# Side-chain substitutions in a minibinder against a bacterial DUF4180 domain

Target, a bacterial DUF4180 domain-containing protein: MTDQTRDIHGVRVLVFNAQGDKLVGERDANIFLSAIWEHEATLAVIPVSRLGDDFLDLRTRIAGEVIQKFVNYQVRLVILGDISAWTSTSKALRDFVYETNRGGSLWFVNDLPELDQKLSAAG

Starting design, a 67-residue minibinder: SKEEKRAWRREVMSRAFEIDEEPPNLGSIAFSKFLGQKISEEDLKKLEPFAPELEIMKEMKKFIFDN

The predicted pose of the binder on its target:
């Protein structure tokens, strides 16, 4: 399966395949950002399966560094899928997810219909 | 072709990533300049040492945006 582009409420979205190189650290973001630009997209949907094991461990600062890089290259980031394995044991992460979902740079959604709804509300 | 356009777009990103050296990510500032976006005087000064790289990226525009 290849990565798939979609236009959702006027936003060109690239949905990354669930299989592929993992986003382990800030340098790995380059692969994703290059693909976004190649497909002329402005929003990246990265399935949870593409995240390195420590990505959602806020103590590592990996997510913060990756997010900042996406922001610097003007790409909105969406994490797609169930993150309860991480949120069930970290109040800091639950609070982070709540706050960032209220912003515009990073969203956590369970499925694509949820992304559709968030983009509709923003527009 | 669509494949050629993607290859050139990938090359632009490769050049931007080579410029990435400082916070804020200087390569992303170079990329913003490539897109024609406004860049502060302070950021323009930071890019001066990379003028040859910026010129190479500029030349790639005709292969990306011209059909």
């Amino acid at each position: 399966m290849t990565d798939q582009t979609r236009d959702i409420h006027g936003v060109r979205v690239l949905v990354f395949n669930a299989q592929g190189d993992k986003l382990v650290g800030e340098r790995d973001a380059n692969i994703f950002l290059s693909a976004i630009w190649e497909h002329e997209a402005t929003l990246a949907v990265i399935p949870v399966s593409r995240l390195g094991d420590d990505f959602l461990d806020l103590r590592t600062r990996i997510a913060g560094e990756v997010i900042q890089k996406f922001v610097n290259y003007q790409v909105r980031l969406v994490i797609l899928g169930d993150i309860s394995a991480w949120t069930s044991t970290s109040k800091a992460l639950r609070d982070f997810v709540y706050e960032t979902n209220r912003g515009g740079s990073l969203w956590f959604v369970n499925d694509l219909p949820e992304l559709d709804q968030k983009l509709s509300a923003a527009g | 072709s669509k494949e050629e356009k993607r290859a050139w777009r990938r090359e632009v990103m490769s050049r931007a990533f080579e410029i990435d050296e400082e916070p804020p990510n200087l390569g992303s500032i170079a990329f913003s300049k490539f897109l024609g976006q406004k860049i502060s005087e302070e950021d323009l000064k930071k890019l001066e040492p990379f003028a040859p790289e910026l010129e190479i990226m500029k030349e790639m525009k005709k292969f990306i945006f011209d059909n």

The site is a largely helical surface of the target, where the aromatic residues W37 and Y73 lie among polar neighbours, including N30, S34, E38, H39, E40 and Q74. The binder meets it mainly through helices 1 and 2.

All structures are models, and every gain, loss or retention of binding is assessed by computation rather than measured. Each step makes substitutions in the best design so far, called the template.

## 1. R6A, M13Y and F34L

These substitutions reduce predicted binding. In the template, binder R6 lies against target E38 and H39, M13 fits among target L33, S34, W37 and Y73, and F34 contacts target W37. The variant cannot be placed reliably on the target. A rigid tyrosine may crowd the space that suits methionine, but the two truncations could equally be responsible.

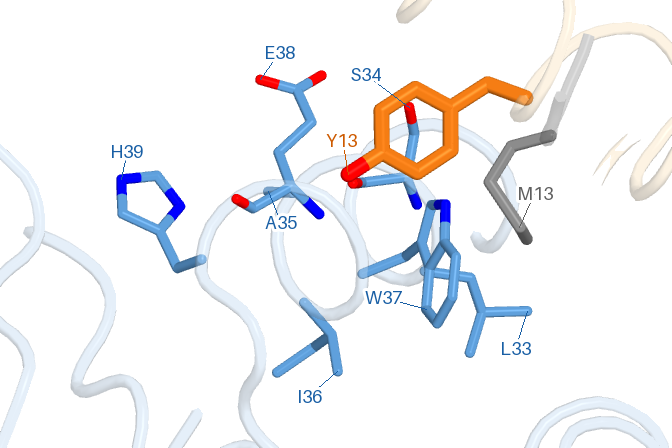
M13Y, overlaid on the template's pose near target L33, S34 and W37, with the old side chain gray, the new one orange and target residues blue. The close-ups each come from a single predicted structure, whose polar contacts are dashed; some don't hold up in repeat predictions, and the text doesn't count them.

## 2. K5E, M13Q and N25G

The variant ranks worse. K5E replaces a salt bridge to target E40 with a pairing of like charges, M13Q brings a polar amide to the aromatic patch, and N25G removes a loop side chain that grazes target N72. The model gives no dependable binding position, and the three effects cannot be separated.

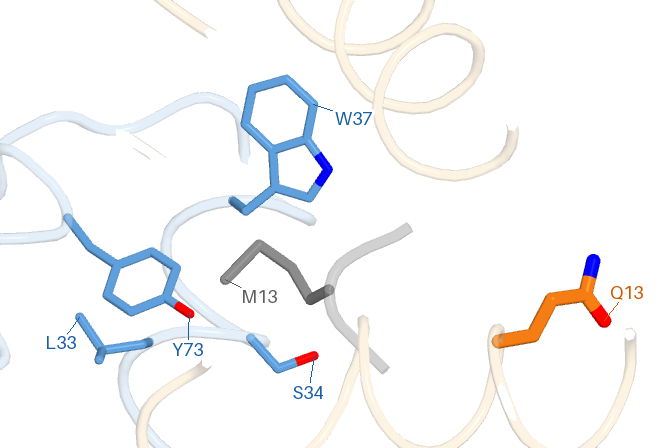
M13Q, overlaid on the template's pose beside target L33, S34, W37 and Y73.

## 3. E21Q

Predicted binding is essentially unchanged by E21Q. Neither glutamate nor glutamine at this helix 1 position keeps a lasting contact with the target, so the charge appears to matter little here. The starting design remains the template.

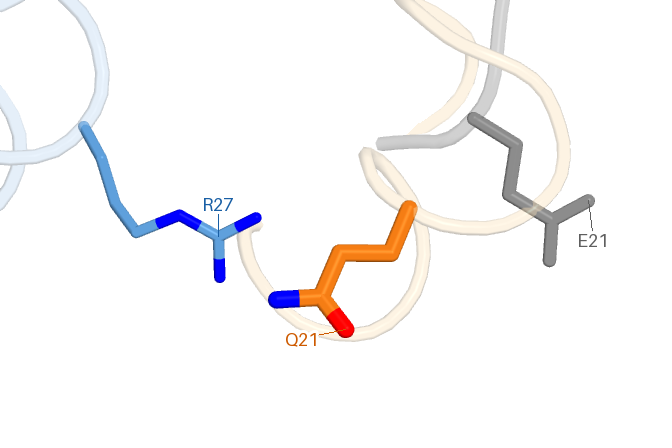
E21Q with target R27.

## 4. A16R

With A16R, predicted binding is reduced. The alanine in helix 1 rests against target Y73, whereas the arginine variant has no well-defined placement. A methyl group probably allows a close approach to the ring that a long, charged side chain obstructs.

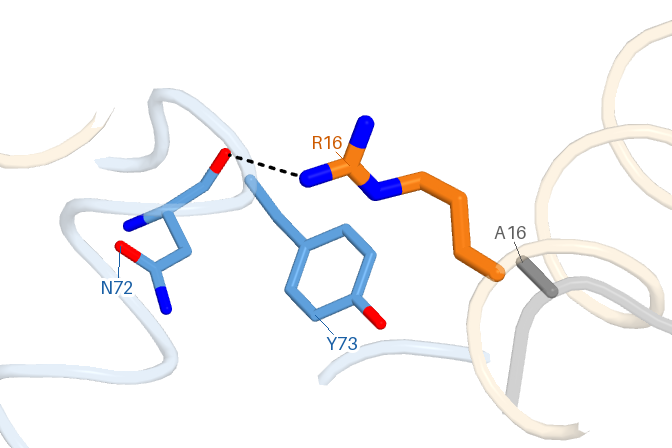
A16R beside target N72 and Y73.

## 5. R9W, L44K and F65Y

This combination ranks far better and becomes the template. Like the arginine it replaces, binder W9 lies against target W37, E38 and E40 and hydrogen bonds to the W37 backbone. It also gains a hydrogen bond to E40. An indole suits such a mixed surface, offering a broad nonpolar face and an NH donor.

Position 44, in helix 3, stays clear of the target, while position 65, in helix 4, loses a marginal contact with target W37. Binder F34 also loses contact with that residue. W9 is the plausible source of the gain, although this step does not isolate it.

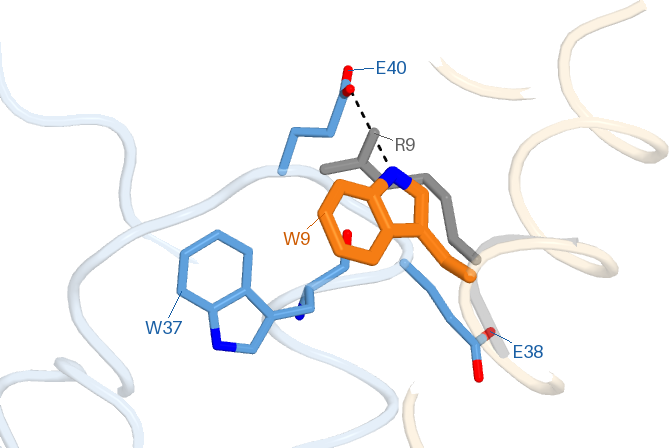
R9W among target W37, E38 and E40.

## 6. F34S

The single substitution F34S greatly reduces predicted binding, and the variant's position on the target becomes uncertain. Because F34 has no persistent target contact in this template, the interface contacts do not explain the loss. The ring may instead support helix 2 within the binder, which a small polar serine could not do.

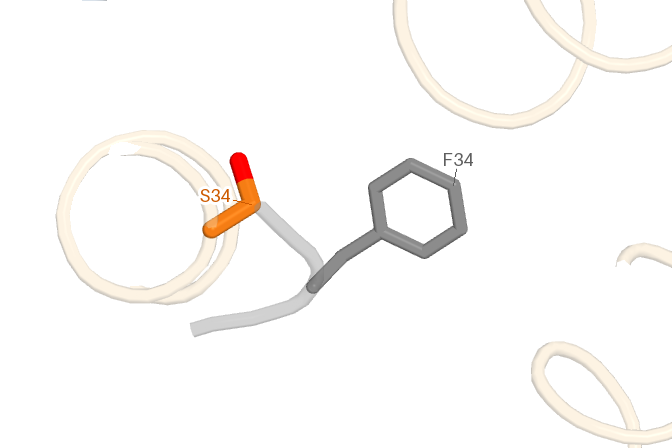
F34S, overlaid on the template's pose, with no target residue near enough to show.

## 7. K5Y, F31Y and Q37N

Together these rank far worse. Binder K5 now only brushes target E40, but F31 in helix 2 lies against target W37 and Y73, and loop residue Q37 hydrogen bonds to target Q74. No reliable complex emerges for the variant. The added hydroxyl at 31 may fit poorly between the aromatics, or the shorter amide at 37 may fall short of its partner.

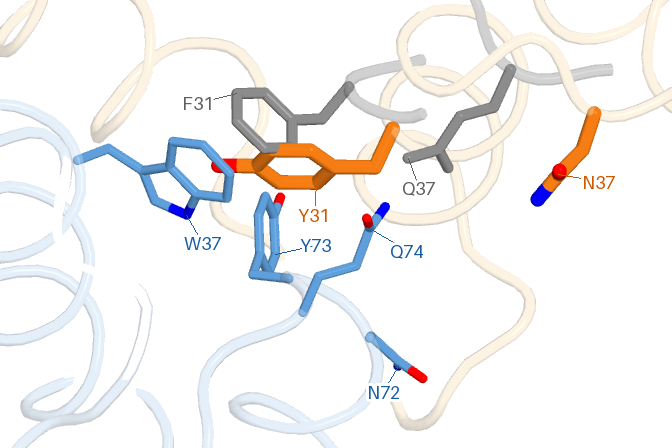
F31Y and Q37N, overlaid on the template's pose near target W37, N72, Y73 and Q74.

## 8. D20L

Predicted binding is much reduced by D20L. The aspartate in helix 1 both touches target Y73 and hydrogen bonds to it. Leucine is of similar size but cannot accept a hydrogen bond, and the variant finds no settled placement. This suggests that Y73 needs a polar partner in addition to nonpolar cover.

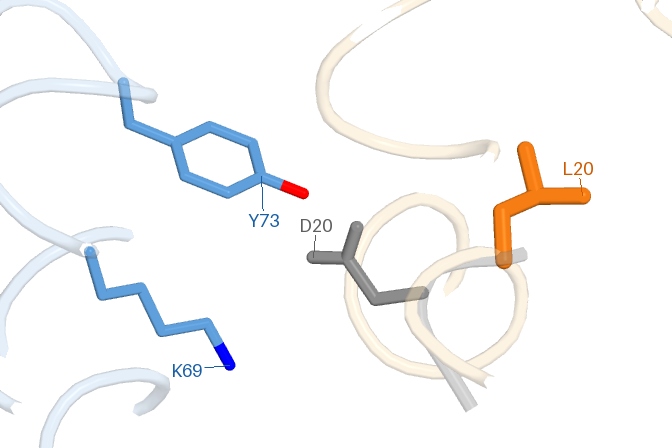
D20L, overlaid on the template's pose beside target K69 and Y73.

## 9. R10K, F31M and Q37E

The resulting design ranks far worse, and its arrangement on the target is unresolved. R10K keeps the charge that pairs with target E38 but shortens its reach. F31M removes the ring lying against target W37 and Y73, and Q37E turns the amide partner of target Q74 into an acid. Each looks conservative, and any could contribute to the loss.

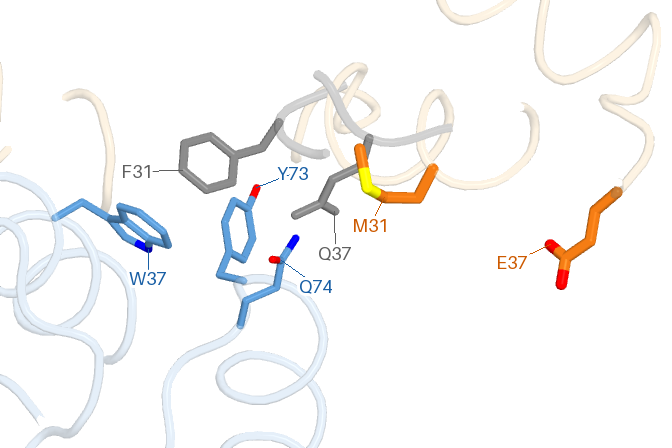
F31M and Q37E, overlaid on the template's pose near target W37, Y73 and Q74.

## 10. M13I, F31V and S32G

These substitutions sharply reduce predicted binding. In the template, M13 and F31 both cover target W37 and Y73, while S32 hydrogen bonds to target Q74. The variant has no trustworthy pose. Its shorter, β-branched side chains may leave the aromatics poorly covered, and glycine both removes a hydroxyl and tends to loosen a helix.

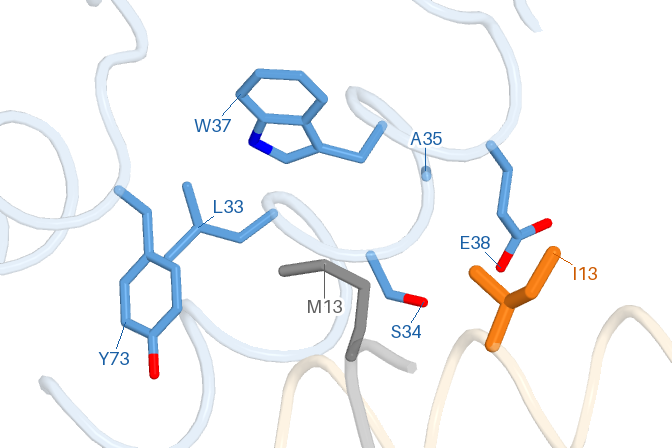
M13I, overlaid on the template's pose near target L33, S34, W37 and Y73.

## 11. E21Q

On the template from step 5, E21Q improves predicted binding and is carried forward. Here binder E21 forms a salt bridge with target R27, whereas Q21 keeps no lasting contact, so the contacts do not account for the gain. The neutral result in step 3 suggests that the effect depends on the rest of the binder.

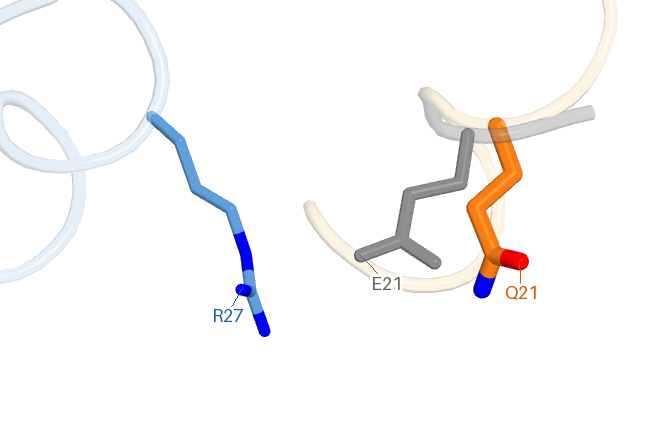
E21Q with target R27.

## 12. V12S, A16R and F34S

This variant ranks far worse and cannot be positioned with confidence. Of the original residues, only A16 consistently touches the target, at Y73. A16R and F34S each reduce predicted binding alone (steps 4 and 6), so they could suffice to explain the result, leaving the effect of V12S unknown.

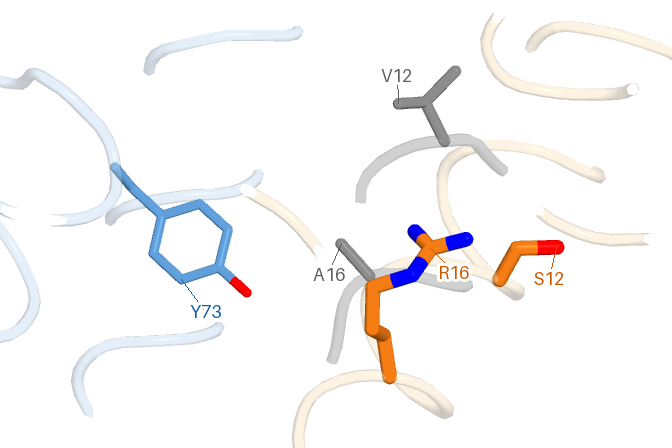
A16R and V12S, overlaid on the template's pose with target Y73.

## 13. I56K

Predicted binding is reduced by I56K. Neither residue at this helix 4 position holds a contact with the target, so the interface offers no explanation. Exchanging a hydrophobic side chain for a charged one may alter the binder's own packing.

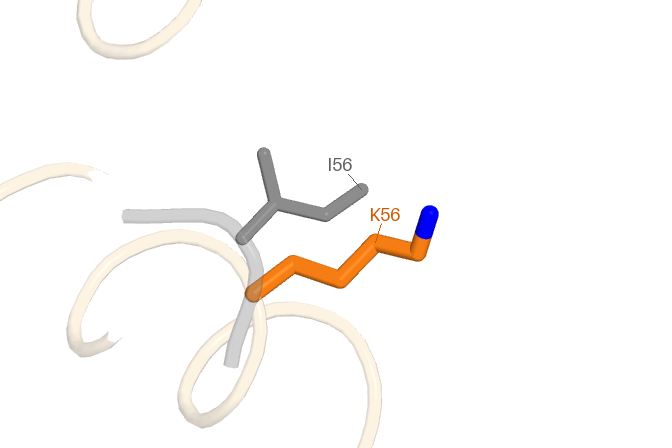
I56K, with no target residue near enough to show.

## 14. E18Q, P23I and I56K

The three together rank far better and form the new template. None of these positions, in helix 1, the following loop and helix 4, holds a target contact before or after. Binder D20 stops lying against target Y73 but keeps its hydrogen bond, which hardly explains the gain.

Since I56K alone ranks worse on the same template, the improvement presumably requires E18Q, P23I or both. Removing a negative charge may help near an acidic site, and replacing proline may let the loop settle differently.

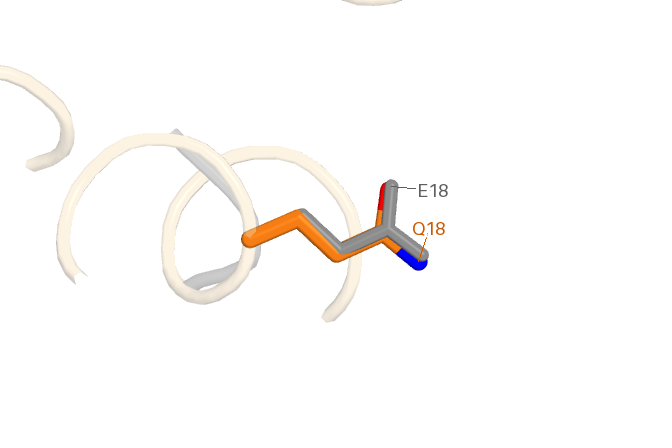
E18Q, with no target residue near enough to show.

## 15. K5T, F31L and I64T

These substitutions reduce predicted binding. L31 still contacts target W37 and Y73, though with less surface to offer than phenylalanine. The threonines at 5 and 64 give up faint contacts with target E40, and binder W9 loses its hydrogen bond to that residue. The cost could arise at either the aromatic patch or its acidic edge.

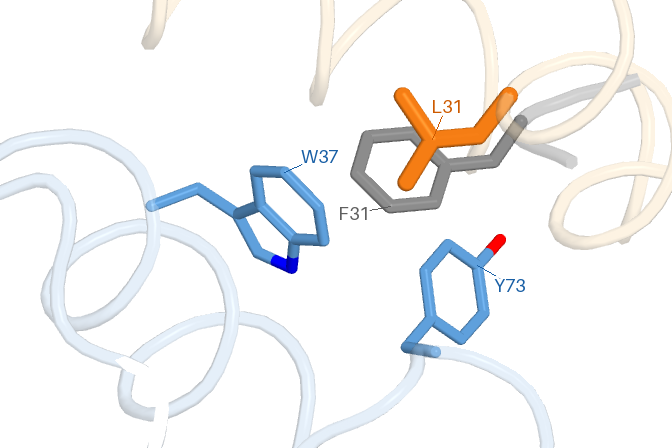
F31L against target W37 and Y73.

## 16. R6K, F17V and I64M

The design ranks far worse with this set. Binder K6 still touches target E38 but loses the arginine's contact and hydrogen bond with H39. V17 retains target N30 but no longer reaches Y73, and M64 loses a slight contact with target E40. Binder M13 gains contact with target L33, and D20 forms a salt bridge with target K69, yet these do not compensate. Lost reach at 6 or 17 is a likely cause.

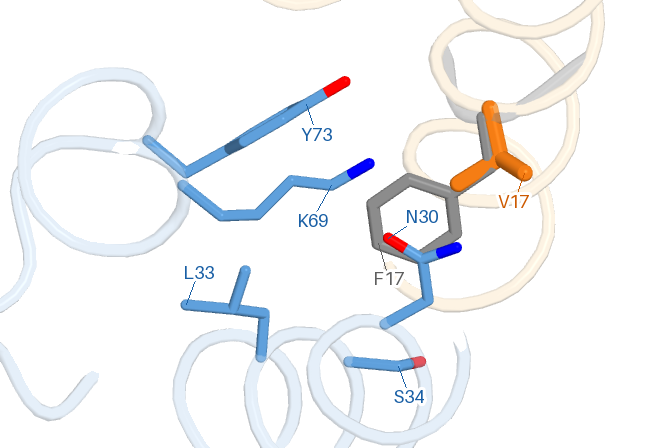
F17V among target N30, L33, S34, K69 and Y73.

## 17. F17Y, F31H and Q37M

Predicted binding is greatly reduced in this variant. Binder Y17 keeps its contacts with target N30 and Y73 and adds hydrogen bonds to S34 and to the backbones of N30 and S34. H31 still meets target W37 and Y73, but with a smaller, more polar ring. M37 touches target Q74 without hydrogen bonding, and binder S32 loses its bond to Q74 as well.

Binder W9 trades its hydrogen bond with target E40 for one to the W37 backbone, and M13 leaves target S34. The new bonds apparently fail to offset these losses, though no single substitution can be blamed.

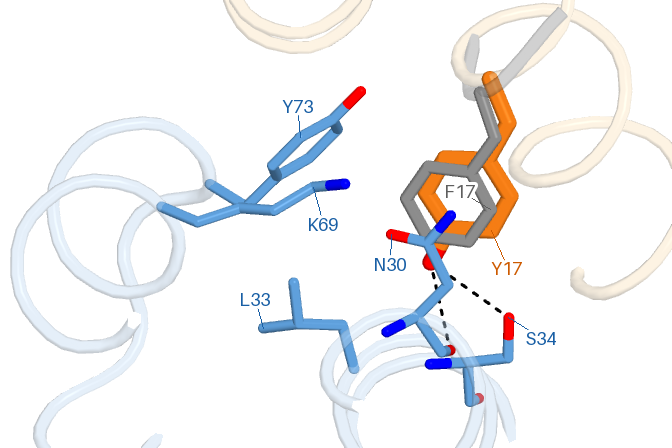
F17Y among target N30, L33, S34, K69 and Y73.

## 18. W9R

Restoring arginine with W9R reduces predicted binding. R9 contacts the same target residues, W37, E38 and E40, and hydrogen bonds to the W37 backbone, but lacks the bond to E40. Binder R6 loses its hydrogen bond to target H39, while M13 and F34 regain contact with target L33 and W37, respectively. This isolated reversal supports a contribution from tryptophan in step 5, even beside acidic residues that might seem to favor arginine.

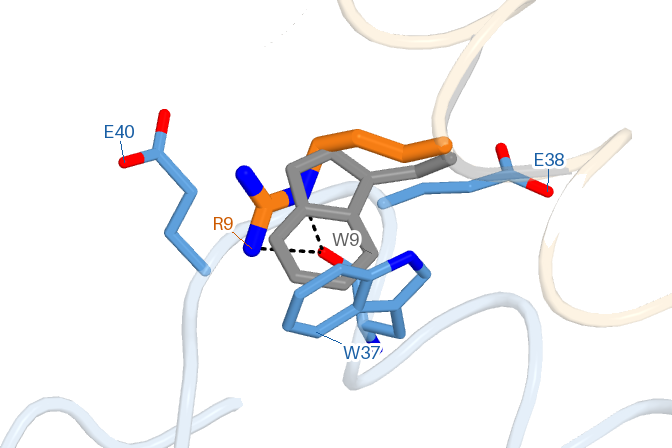
W9R among target W37, E38 and E40.

## The final design and the preferences of the site

The best design is the template from step 14, which carries R9W, E18Q, E21Q, P23I, L44K, I56K and F65Y. It ranks far better than the starting design, and its interface is modelled with confidence.

Final sequence: SKEEKRAWWREVMSRAFQIDQEIPNLGSIAFSKFLGQKISEEDKKKLEPFAPELEKMKEMKKFIYDN

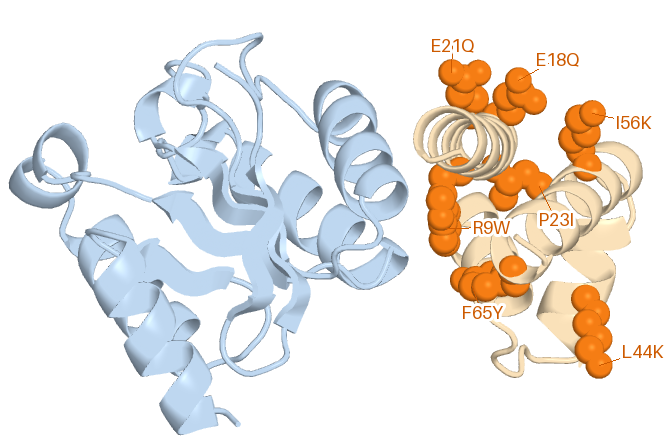
The final complex, with the target pale blue, the binder pale orange and the side chains that differ from the start as orange spheres.

The predictions favor close nonpolar cover for target W37 and Y73, supplied by the binder's flexible M13, aromatic F17 and F31, and small A16. At the acidic edge, they favor tryptophan at binder position 9, lying against target W37 and hydrogen bonding to E40. Long basic side chains at 6 and 10, both arginine here, engage target H39 and E38. Polar partners complete the interface: binder D20 for target Y73, S28 for the Y73 backbone, and S32 and Q37 for target Q74.

Single substitutions give the firmest evidence, and they argue against arginine at 9 or 16, leucine at 20 and serine at 34. Every variant altering 6, 10, 13, 17, 31, 32 or 37 also ranks worse, but always with other substitutions present, so the case for preserving each is less certain. Positions without lasting target contacts matter too: the predictions favor keeping F34 and Q21, and favor K56 only in the company of Q18 and I23.